# Computed Sequence Changes in a Minibinder Against a Tail Assembly Chaperone

The target is a tail assembly chaperone from Janthinobacterium; the sequence shown may be one domain of it.

Target sequence: MMHTRYSPTTGNFYPFDLAYPNGLPADVIEVSQEDFAAVLQRPPGHSFAFLDGELAISAPEPEPYAQVAQAYLDSVRTKRDQILNRLSGIGFAAVEEADQRTVQAVLVTRQALLDITEVPAVLAATHADALKQAVNAAYQHIVAQAPAALLGVFPPGEL

Starting minibinder sequence: SSVLRRPMREALEGMAEVDFTGTPEEFARELGEAEDPMALLSDYQRVVLKAFSDRVNIEPEPLLKLIIKEFGQ

Co-folded model of the target and the binder:
């Protein structure tokens, strides 16, 4: 029972469901549905390889991904909370001035910051580099969406 | 059943949650109607797609085509 193909050279799967106009890697091997499912369901941070056509799944040699991810996201939450504190000051002033545009911008920005550790790309990440990239992309998106009146609450650079 | 269906659904939902005002189903249909679905994605939606691409080890453009095939009807 075949369900996909895998290239050791590219590290990617090539499902039979698609046309590949640029061709397939020359080294593709056929992969059973059972083995493909095992790859997709492996614990976070685990690697996989096909050795002589057999699937091997390996634990990470450094610290488990879960511990690295938790420590990093805790540091993100700390920095996020500092931004939220500054944002609250602007929000209170906007309420007192009946500046509804700024109030709405504060509420939207606050919710986006609260959600930053749970955005789709963060939840999908399976190793530290991907996790940091996901958080940084989300942060830059929040900054890009914020109106000029709020930009002073954001420290420069990455979280 | 397809082992990719849940990851593809999650990717679609994630892209539709950011930079789109509509349901994931509406987003999939717009992607399916596009001449170049990759060009319709915002930079942040591409980051979401890339994260799932890395998770399932399928390149972003093929993964998007699979999502459209599954959900873009």
């Amino acid at each position: 029972m075949m369900h996909t193909r895998y290239s050791p050279t590219t590290g990617n799967f090539y499902p039979f469901d698609l046309a590949y106009p640029n061709g397939l890697p020359a080294d593709v091997i056929e992969v059973s549905q059972e083995d493909f499912a095992a790859v997709l369901q492996r614990p976070p941070g685990h690697s996989f390889a096909f050795l002589d056509g057999e699937l091997a799944i390996s634990a990470p040699e450094p610290e488990p991904y879960a511990q690295v991810a938790q420590a990093y996201l805790d540091s993100v939450r700390t920095k996020r909370d500092q931004i939220l504190n500054r944002l609250s000051g602007i929000g209170f002033a906007a309420v007192e001035e009946a500046d509804q545009r700024t109030v709405q911008a504060v509420l939207v920005t606050r919710q986006a910051l609260l959600d930053i550790t749970e955005v789709p790309a963060v939840l999908a990440a399976t190793h530290a580099d991907a996790l940091k990239q996901a958080v940084n992309a989300a942060y830059q998106h929040i900054v890009a969406q914020a109106p000029a009146a709020l930009l002073g609450v954001f420290p420069p650079g990455e979280l | 059943s397809s082992v990719l269906r849940r990851p593809m659904r999650e990717a679609l939902e994630g892209m539709a949650e950011v930079d789109f005002t509509g349901t994931p189903e509406e987003f999939a249909r717009e992607l399916g109607e596009a001449e170049d679905p990759m060009a319709l994605l915002s930079d942040y939606q591409r980051v979401v797609l890339k994260a799932f691409s890395d998770r399932v080890n399928i390149e972003p453009e093929p993964l998007l085509k699979l999502i459209i095939k599954e959900f873009g009807q």

The structures and outcomes below are all computed, with each effect judged from a predicted model of the binding interface, and none has been measured.

## Trial 1: R55K + E59R

Trial 1 makes R55K + E59R in the starting design, the first incumbent, and is computed to be neutral. The incumbent stays. R55, on the binder's helix 3, only grazes the target's R42, A124 and T126, and K55 makes just a slight contact with L40. In the loop after that helix, E59 hydrogen-bonds to the target's N12; R59 loses that bond and lightly touches T10, N12 and Y14. The long arginine may make up in reach for what it loses in bonding, though the two changes are not separated.

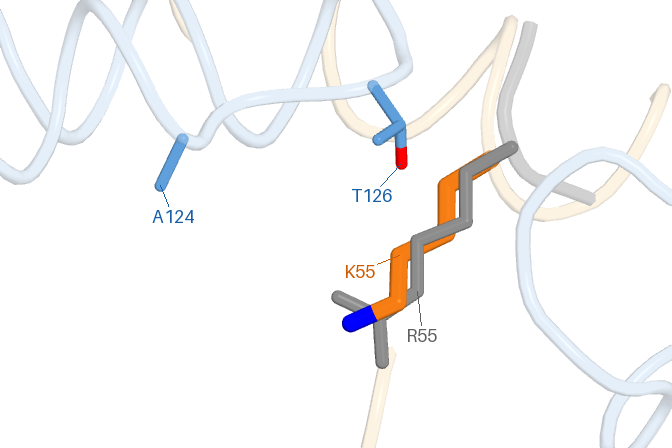
Close-up of R55K, with the old side chain in gray, the new one in orange and the target's A124 and T126 in blue. Each close-up shows one of several predicted models, with close polar atoms joined by dashes; the text goes by what most predictions agree on, which may be fewer bonds.

## Trial 2: F52Y

F52Y, on helix 3, is predicted to leave binding about where it was, so the incumbent is kept. Both F52 and Y52 rest against the target's A124. Tyrosine is phenylalanine with a hydroxyl added, and the shared aromatic ring probably accounts for the similar result. The hydroxyl gains no listed partner on the target.

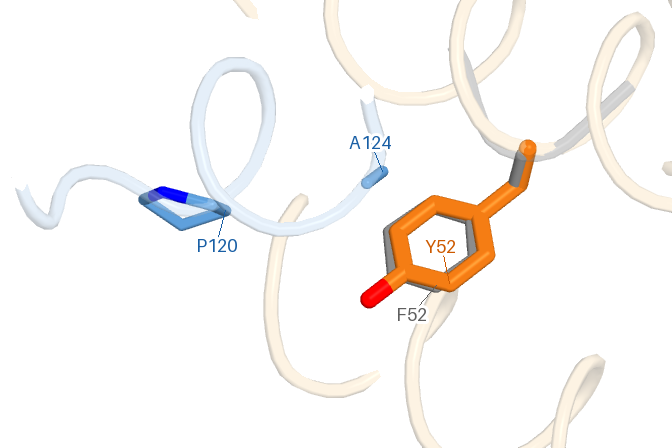
Close-up of F52Y beside the target's P120 and A124.

## Trial 3: V3E + E13R

With V3E + E13R, both on helix 1, the design ranks level with the incumbent, which is not replaced. V3 sits in a greasy patch made by the target's F36, A37 and L40, and E3 keeps only A37. Neither E13 nor R13 has a lasting contact with the target. Elsewhere, D19 loses its hydrogen bond to H141 and I58 its contacts with F13 and P15, while K69 gains a salt bridge with D17. That new charge pairing may offset some of the lost contact, but the pair of changes hides their separate effects.

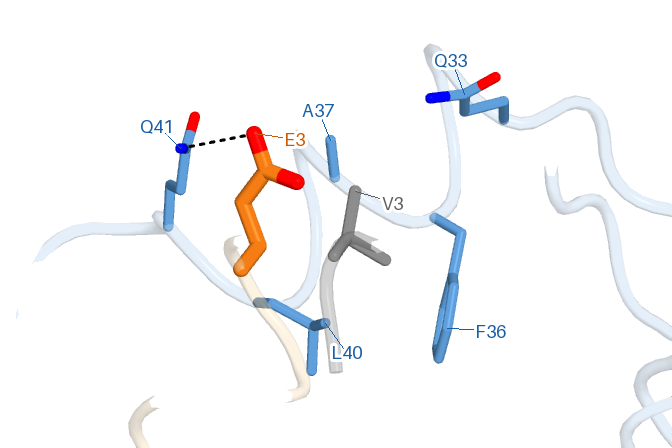
Close-up of V3E with the target's Q33, F36, A37, L40 and Q41.

## Trial 4: N57S

N57S, in the loop after helix 3, is computed to make no real difference, and the incumbent carries on. The side chain of N57 hydrogen-bonds to the backbone of the target's G11, while its own backbone bonds to that of F13; the residue also lies against F13 and F48. S57 keeps the backbone pairing and the contact with F13, but loses G11 and F48. The retained backbone bond, which does not depend on the side chain, may be what matters more here.

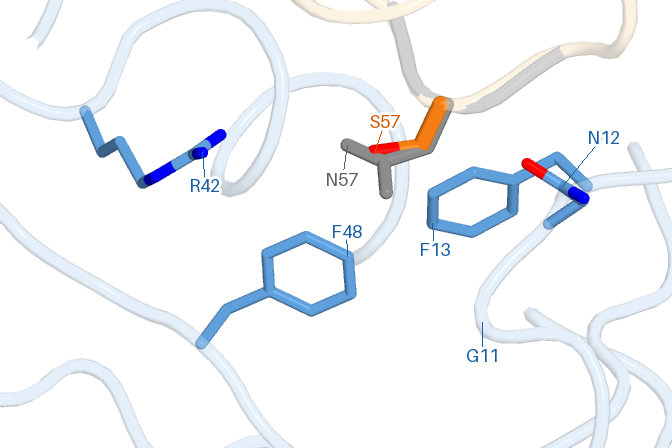
Close-up of N57S with the target's G11, N12, F13, R42 and F48.

## Trial 5: E17D

E17D, on helix 1, is predicted neither to stabilize nor to destabilize the complex appreciably. The incumbent remains in place. E17 has only a passing contact with the target's P120, and the shorter D17 of the binder has no lasting one. The charge is unchanged and little contact was at stake, which fits the flat result.

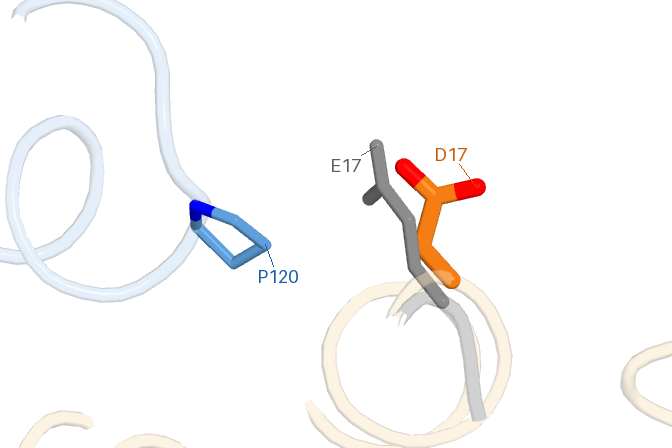
Close-up of E17D near the target's P120.

## Trial 6: V47R

V47R, on helix 3, is predicted to strengthen binding and becomes the new incumbent. V47 lies against the target's A137, whereas R47 holds no steady contact. Nearby, D19 loses its hydrogen bond to H141, and Y44 loses its contacts with A138 and H141. The listed contacts therefore do not explain the gain. One possibility is that a charged arginine is better suited than valine to a position left facing water.

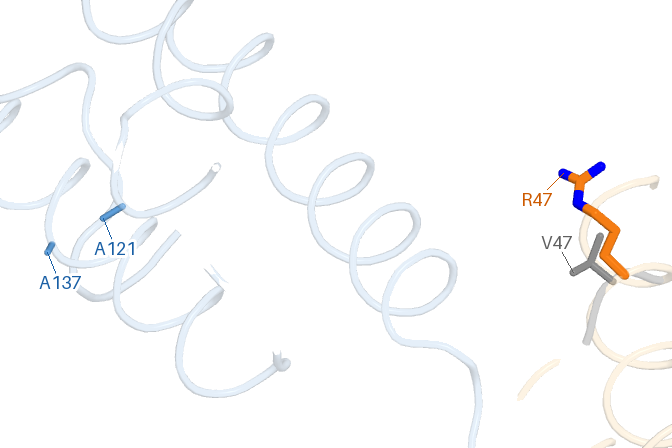
Close-up of V47R with the target's A121 and A137.

## Trial 7: N57W + E59Y

N57W + E59Y, made in the loop of the V47R design, ranks far worse, and the incumbent stands. W57 keeps the backbone bond to the target's F13 and the contacts with F13 and F48, but loses the side-chain bond to G11. E59 in this incumbent hydrogen-bonds to both N12 and Y14; Y59 keeps only N12. On helix 1, L4 also loses L40. Two bulky aromatic residues so close together may crowd the loop, though the trial cannot say which one does the harm.

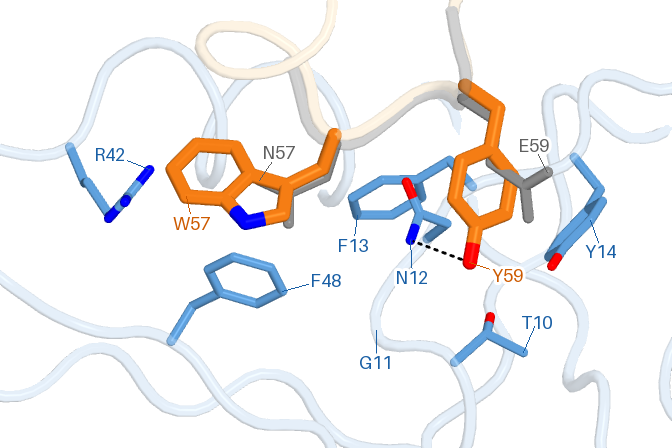
Close-up of N57W and E59Y with the target's T10, G11, N12, F13, Y14, R42 and F48.

## Trial 8: S2Q

S2Q, near the start of helix 1, is computed to be neither favorable nor unfavorable, and the incumbent is retained. S2 brushes the target's Q33; Q2, although longer and still polar, settles on no lasting contact. So little rests on this position that the even result is unsurprising.

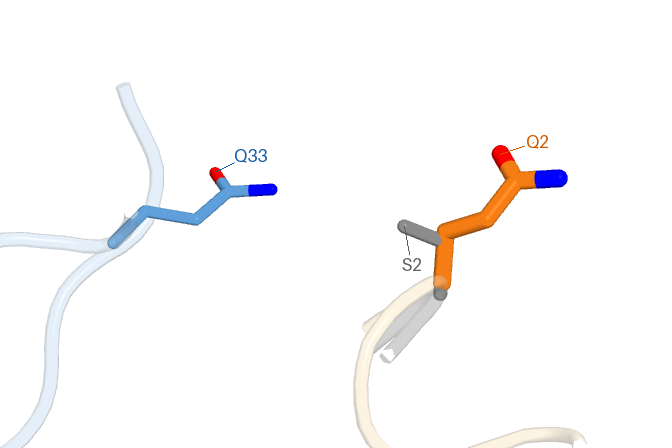
Close-up of S2Q near the target's Q33.

## Trial 9: S1A + N57S

S1A + N57S is predicted to bind about as well as the incumbent, which stays as it is. At the binder's first residue, S1 has a faint contact with the target's M2 that A1 lacks. In the loop, S57 gives up the side-chain bond to the backbone of G11 but keeps the backbone pairing with F13 and the contacts with F13 and F48. Most of the local contact thus survives, which may be why the pair costs so little.

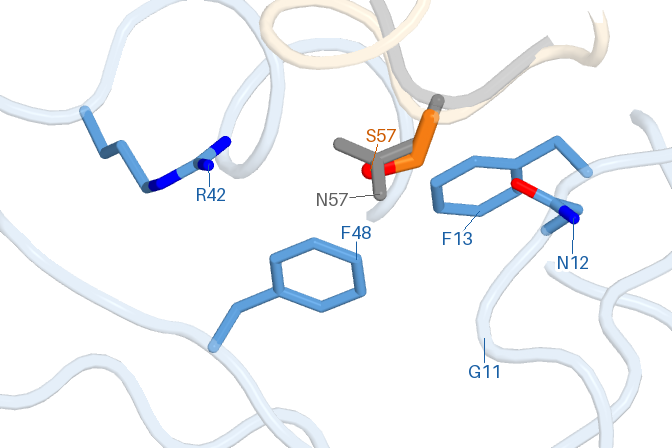
Close-up of N57S, one of the two changes, with the target's G11, N12, F13, R42 and F48.

## Trial 10: L66E

L66E, on helix 4, is predicted to weaken binding, so the change is dropped. L66 lies against the target's L18. E66 still reaches L18, but brings a negative charge close to the negative D17. L4 also loses L40, while I58 gains F13 and E59 gains contact with Y14. Repulsion between like charges is a likely reason that these gains do not rescue the design.

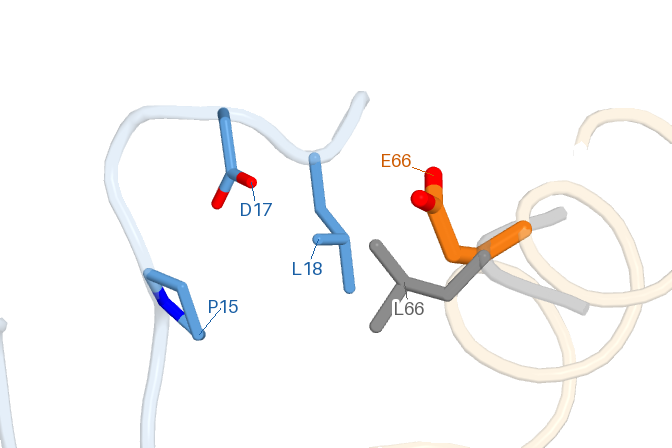
Close-up of L66E with the target's P15, D17 and L18.

## Trial 11: E59I + L66Y

E59I + L66Y ranks far worse than the incumbent, which is kept. E59 starts with hydrogen bonds to the target's N12 and Y14, and L66 with a contact to L18. The model of the changed complex is too uncertain to read new contacts from. I59 cannot hydrogen-bond through its side chain, so that loss may contribute, but the blame cannot be divided between the two positions.

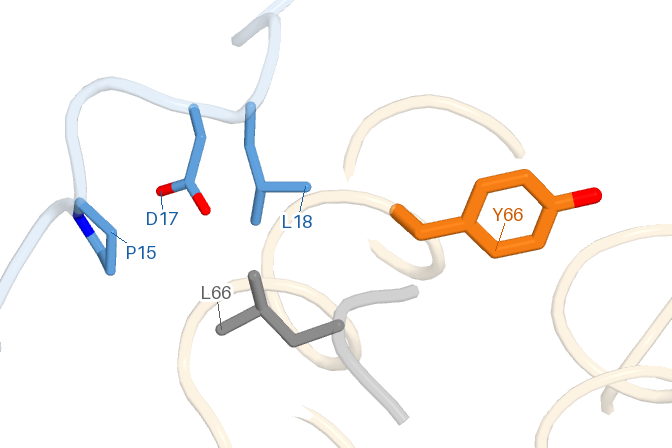
Close-up of L66Y, laid onto the earlier design's pose, with the target's P15, D17 and L18.

## Trial 12: N57S

N57S, made alone in the V47R design, is computed to be neutral, and the incumbent holds. As before, the side-chain bond to the backbone of the target's G11 disappears, while the backbone pairing with F13 and the contacts with F13 and F48 persist. Serine is small and polar, which appears to be enough here; the bond to G11 seems dispensable in these predictions.

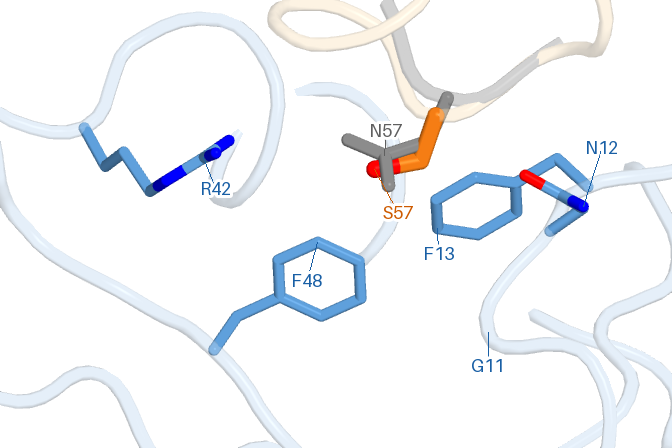
Close-up of N57S with the target's G11, N12, F13, R42 and F48.

## Trial 13: S1W

S1W, at the binder's first residue, is predicted to diminish binding and is not carried forward. S1 has a slight contact with the target's M2, and W1 finds no steady one. K69 even gains a salt bridge with D17, so the contacts do not account for the drop. A large, greasy side chain without a settled partner may simply be a poor fit at this end of the chain.

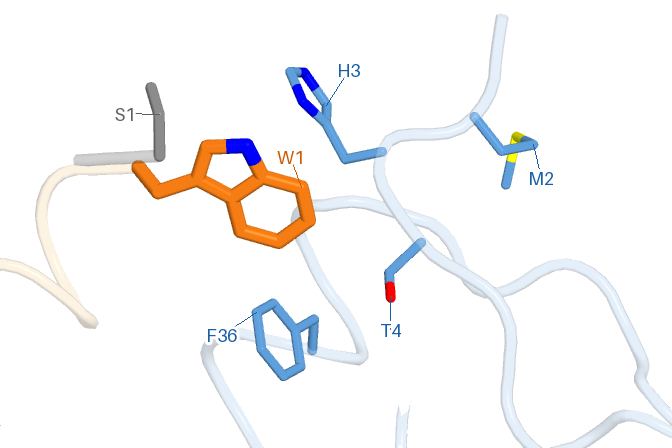
Close-up of S1W with the target's M2, H3, T4 and F36.

## Trial 14: D54R + P62D

D54R + P62D is predicted to boost binding and becomes the new incumbent. On helix 3, neither D54 nor R54 has a lasting contact with the target. On helix 4, P62 only skims L18 and Y20, whereas D62 sits firmly against both and hydrogen-bonds to Y20. K65 also gains contact with L18. The new polar bond is a plausible source of the gain, but the two changes came together and neither can claim it alone.

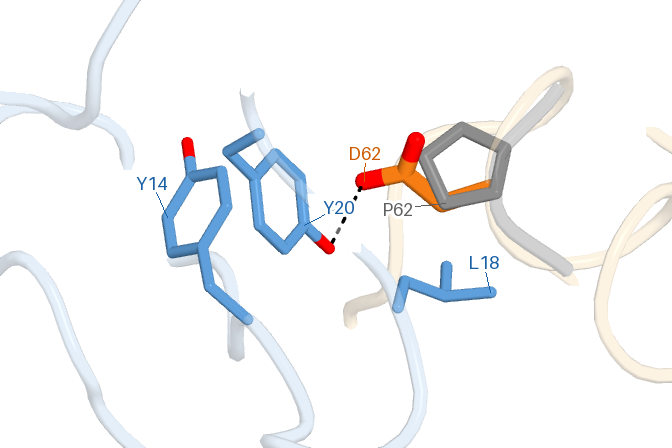
Close-up of P62D with the target's Y14, L18 and Y20.

## Trial 15: N57Q + I58T

N57Q + I58T ranks worse, leaving the incumbent in place. Q57 keeps every contact of N57 and adds a hydrogen bond to the target's R42. I58 lightly touches N12, F13, P15 and F36; T58 keeps only N12 and F13. E59 loses its packing against N12, while V3 gains Q33 and L66 gains P15. Swapping a greasy isoleucine for a more polar threonine may cost more than the new bond returns, though the two effects are not isolated.

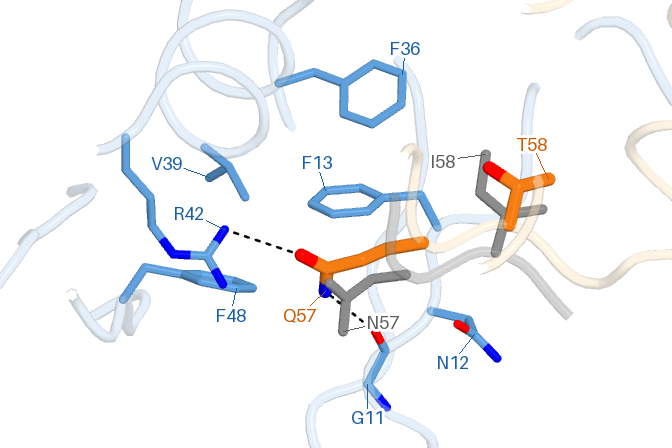
Close-up of N57Q and I58T with the target's G11, N12, F13, F36, V39, R42 and F48.

## Trial 16: N57E + D62T

N57E + D62T is computed to be strongly unfavorable, and the incumbent stays. E57 forms a salt bridge with the target's R42 and keeps F13 and F48, but loses the side-chain bond to G11. T62 loses the hydrogen bond to Y20 and keeps only light contact with L18 and Y20. The whole pose shifts, bringing I58 to P15 and L66 to D17. The weaker hold at position 62 may contribute, but the shift and the paired changes leave the cause open.

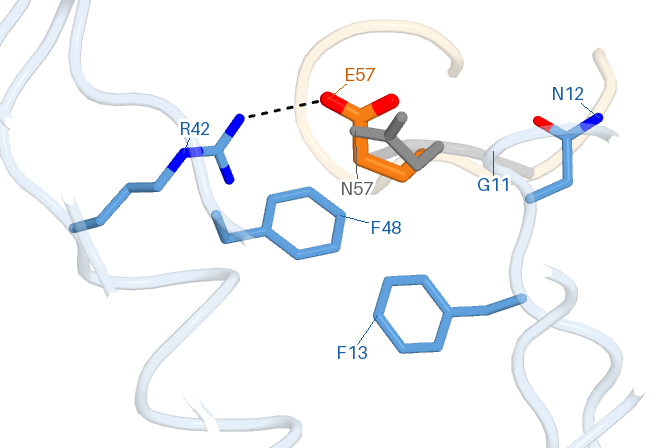
Close-up of N57E with the target's G11, N12, F13, R42 and F48.

## Trial 17: D62L

D62L, on helix 4, is predicted to destabilize the complex, so D62 is kept. L62 holds on to the target's L18 and Y20 and adds Y14, yet loses the hydrogen bond to Y20. Greater contact does not pay off here, perhaps because leucine has no polar group to offer in exchange for the lost bond.

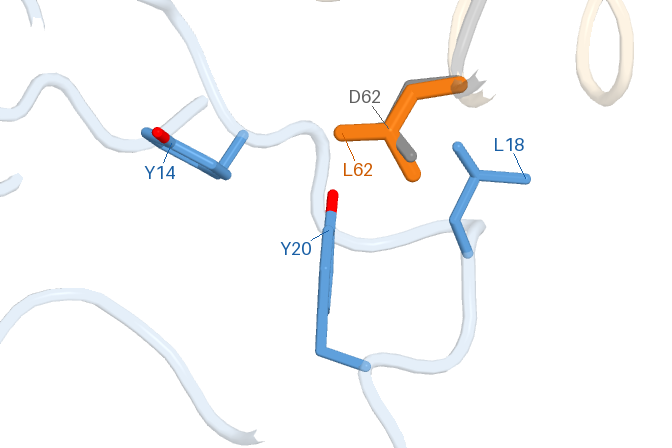
Close-up of D62L with the target's Y14, L18 and Y20.

## Trial 18: D62Y

D62Y is predicted to match the incumbent, which is not displaced. Y62 also loses the hydrogen bond to the target's Y20 while touching Y14, L18 and Y20, so losing that bond is not costly in every case. I58 gains P15 and L66 gains D17. Tyrosine's broad ring and polar hydroxyl may compensate where leucine does not.

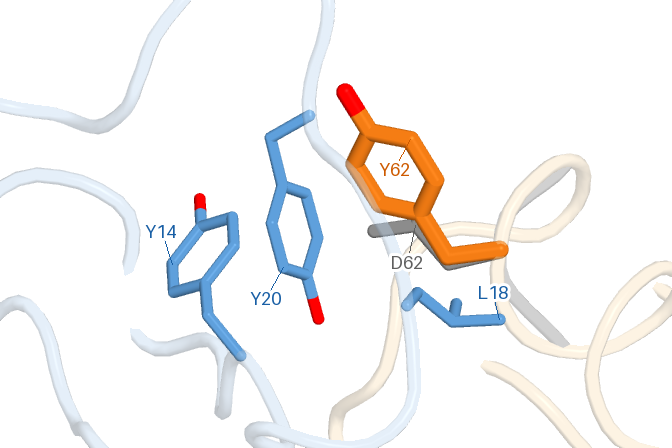
Close-up of D62Y with the target's Y14, L18 and Y20.

## Trial 19: V56T

V56T, on helix 3, is computed to have no clear effect, and the incumbent is unchanged. V56 and T56 both rest against the target's L40. The two side chains are similar in size, which probably explains why the added polarity makes little difference.

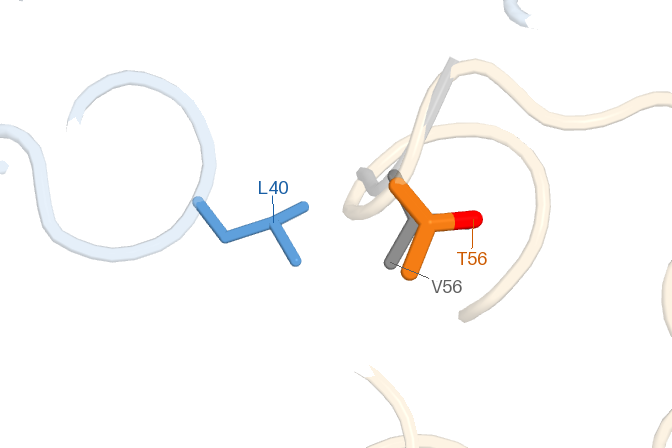
Close-up of V56T with the target's L40.

## The Final Design

The best design overall carries V47R + D54R + P62D and is predicted to bind far better than the starting design.

Final minibinder sequence: SSVLRRPMREALEGMAEVDFTGTPEEFARELGEAEDPMALLSDYQRRVLKAFSRRVNIEPEDLLKLIIKEFGQ

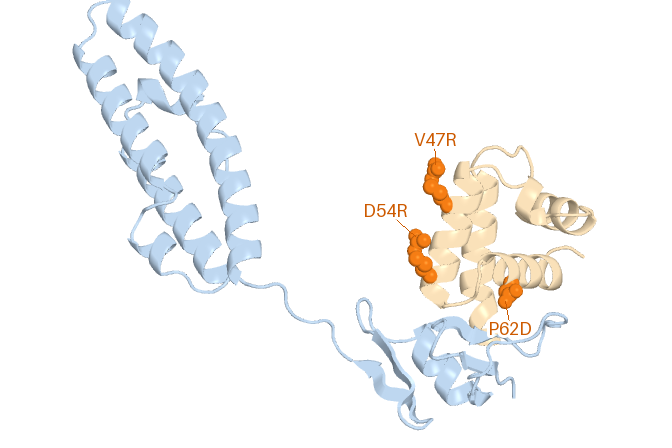
The whole final complex, with the target in pale blue, the binder in pale orange and the side chains that differ from the start as orange spheres.

## What This Target Wants from a Binder

The predictions favor a binder that covers a greasy helix patch, pairs with a strand edge and meets a mixed loop surface. On helix 1, V3 and L4 cover the target's F36, A37 and L40, joined at L40 by V56 from helix 3. Greasy side chains suit this patch, but it has some tolerance: V56T is neutral, as is V3E when paired with E13R.

In the loop, position 57 needs its backbone bond to F13 more clearly than its side-chain bond to G11. Asparagine and serine serve about equally well, while the tryptophan, glutamine and glutamate variants all rank lower, each alongside a second change. E59 supplies polar contact to N12 and Y14. Arginine there is tolerated alongside R55K, but the pairs containing tyrosine or isoleucine fare badly, so replacing E59 with either is a risk rather than a proven fault.

On helix 4, position 66 favors a greasy leucine against L18, and a negative charge beside D17 is best avoided. K69 suits that same acidic residue, bonding to its backbone in the final model. Position 62 favors aspartate or tyrosine over leucine, which suggests that contact with L18 and Y20 works best with some polar character.

Away from these contacts, arginine at position 47 is favored although it touches nothing steadily, and tryptophan at position 1 is not. More contact is therefore no guarantee of a better predicted design: what counts is whether each side chain's charge, size and polarity suit its surroundings.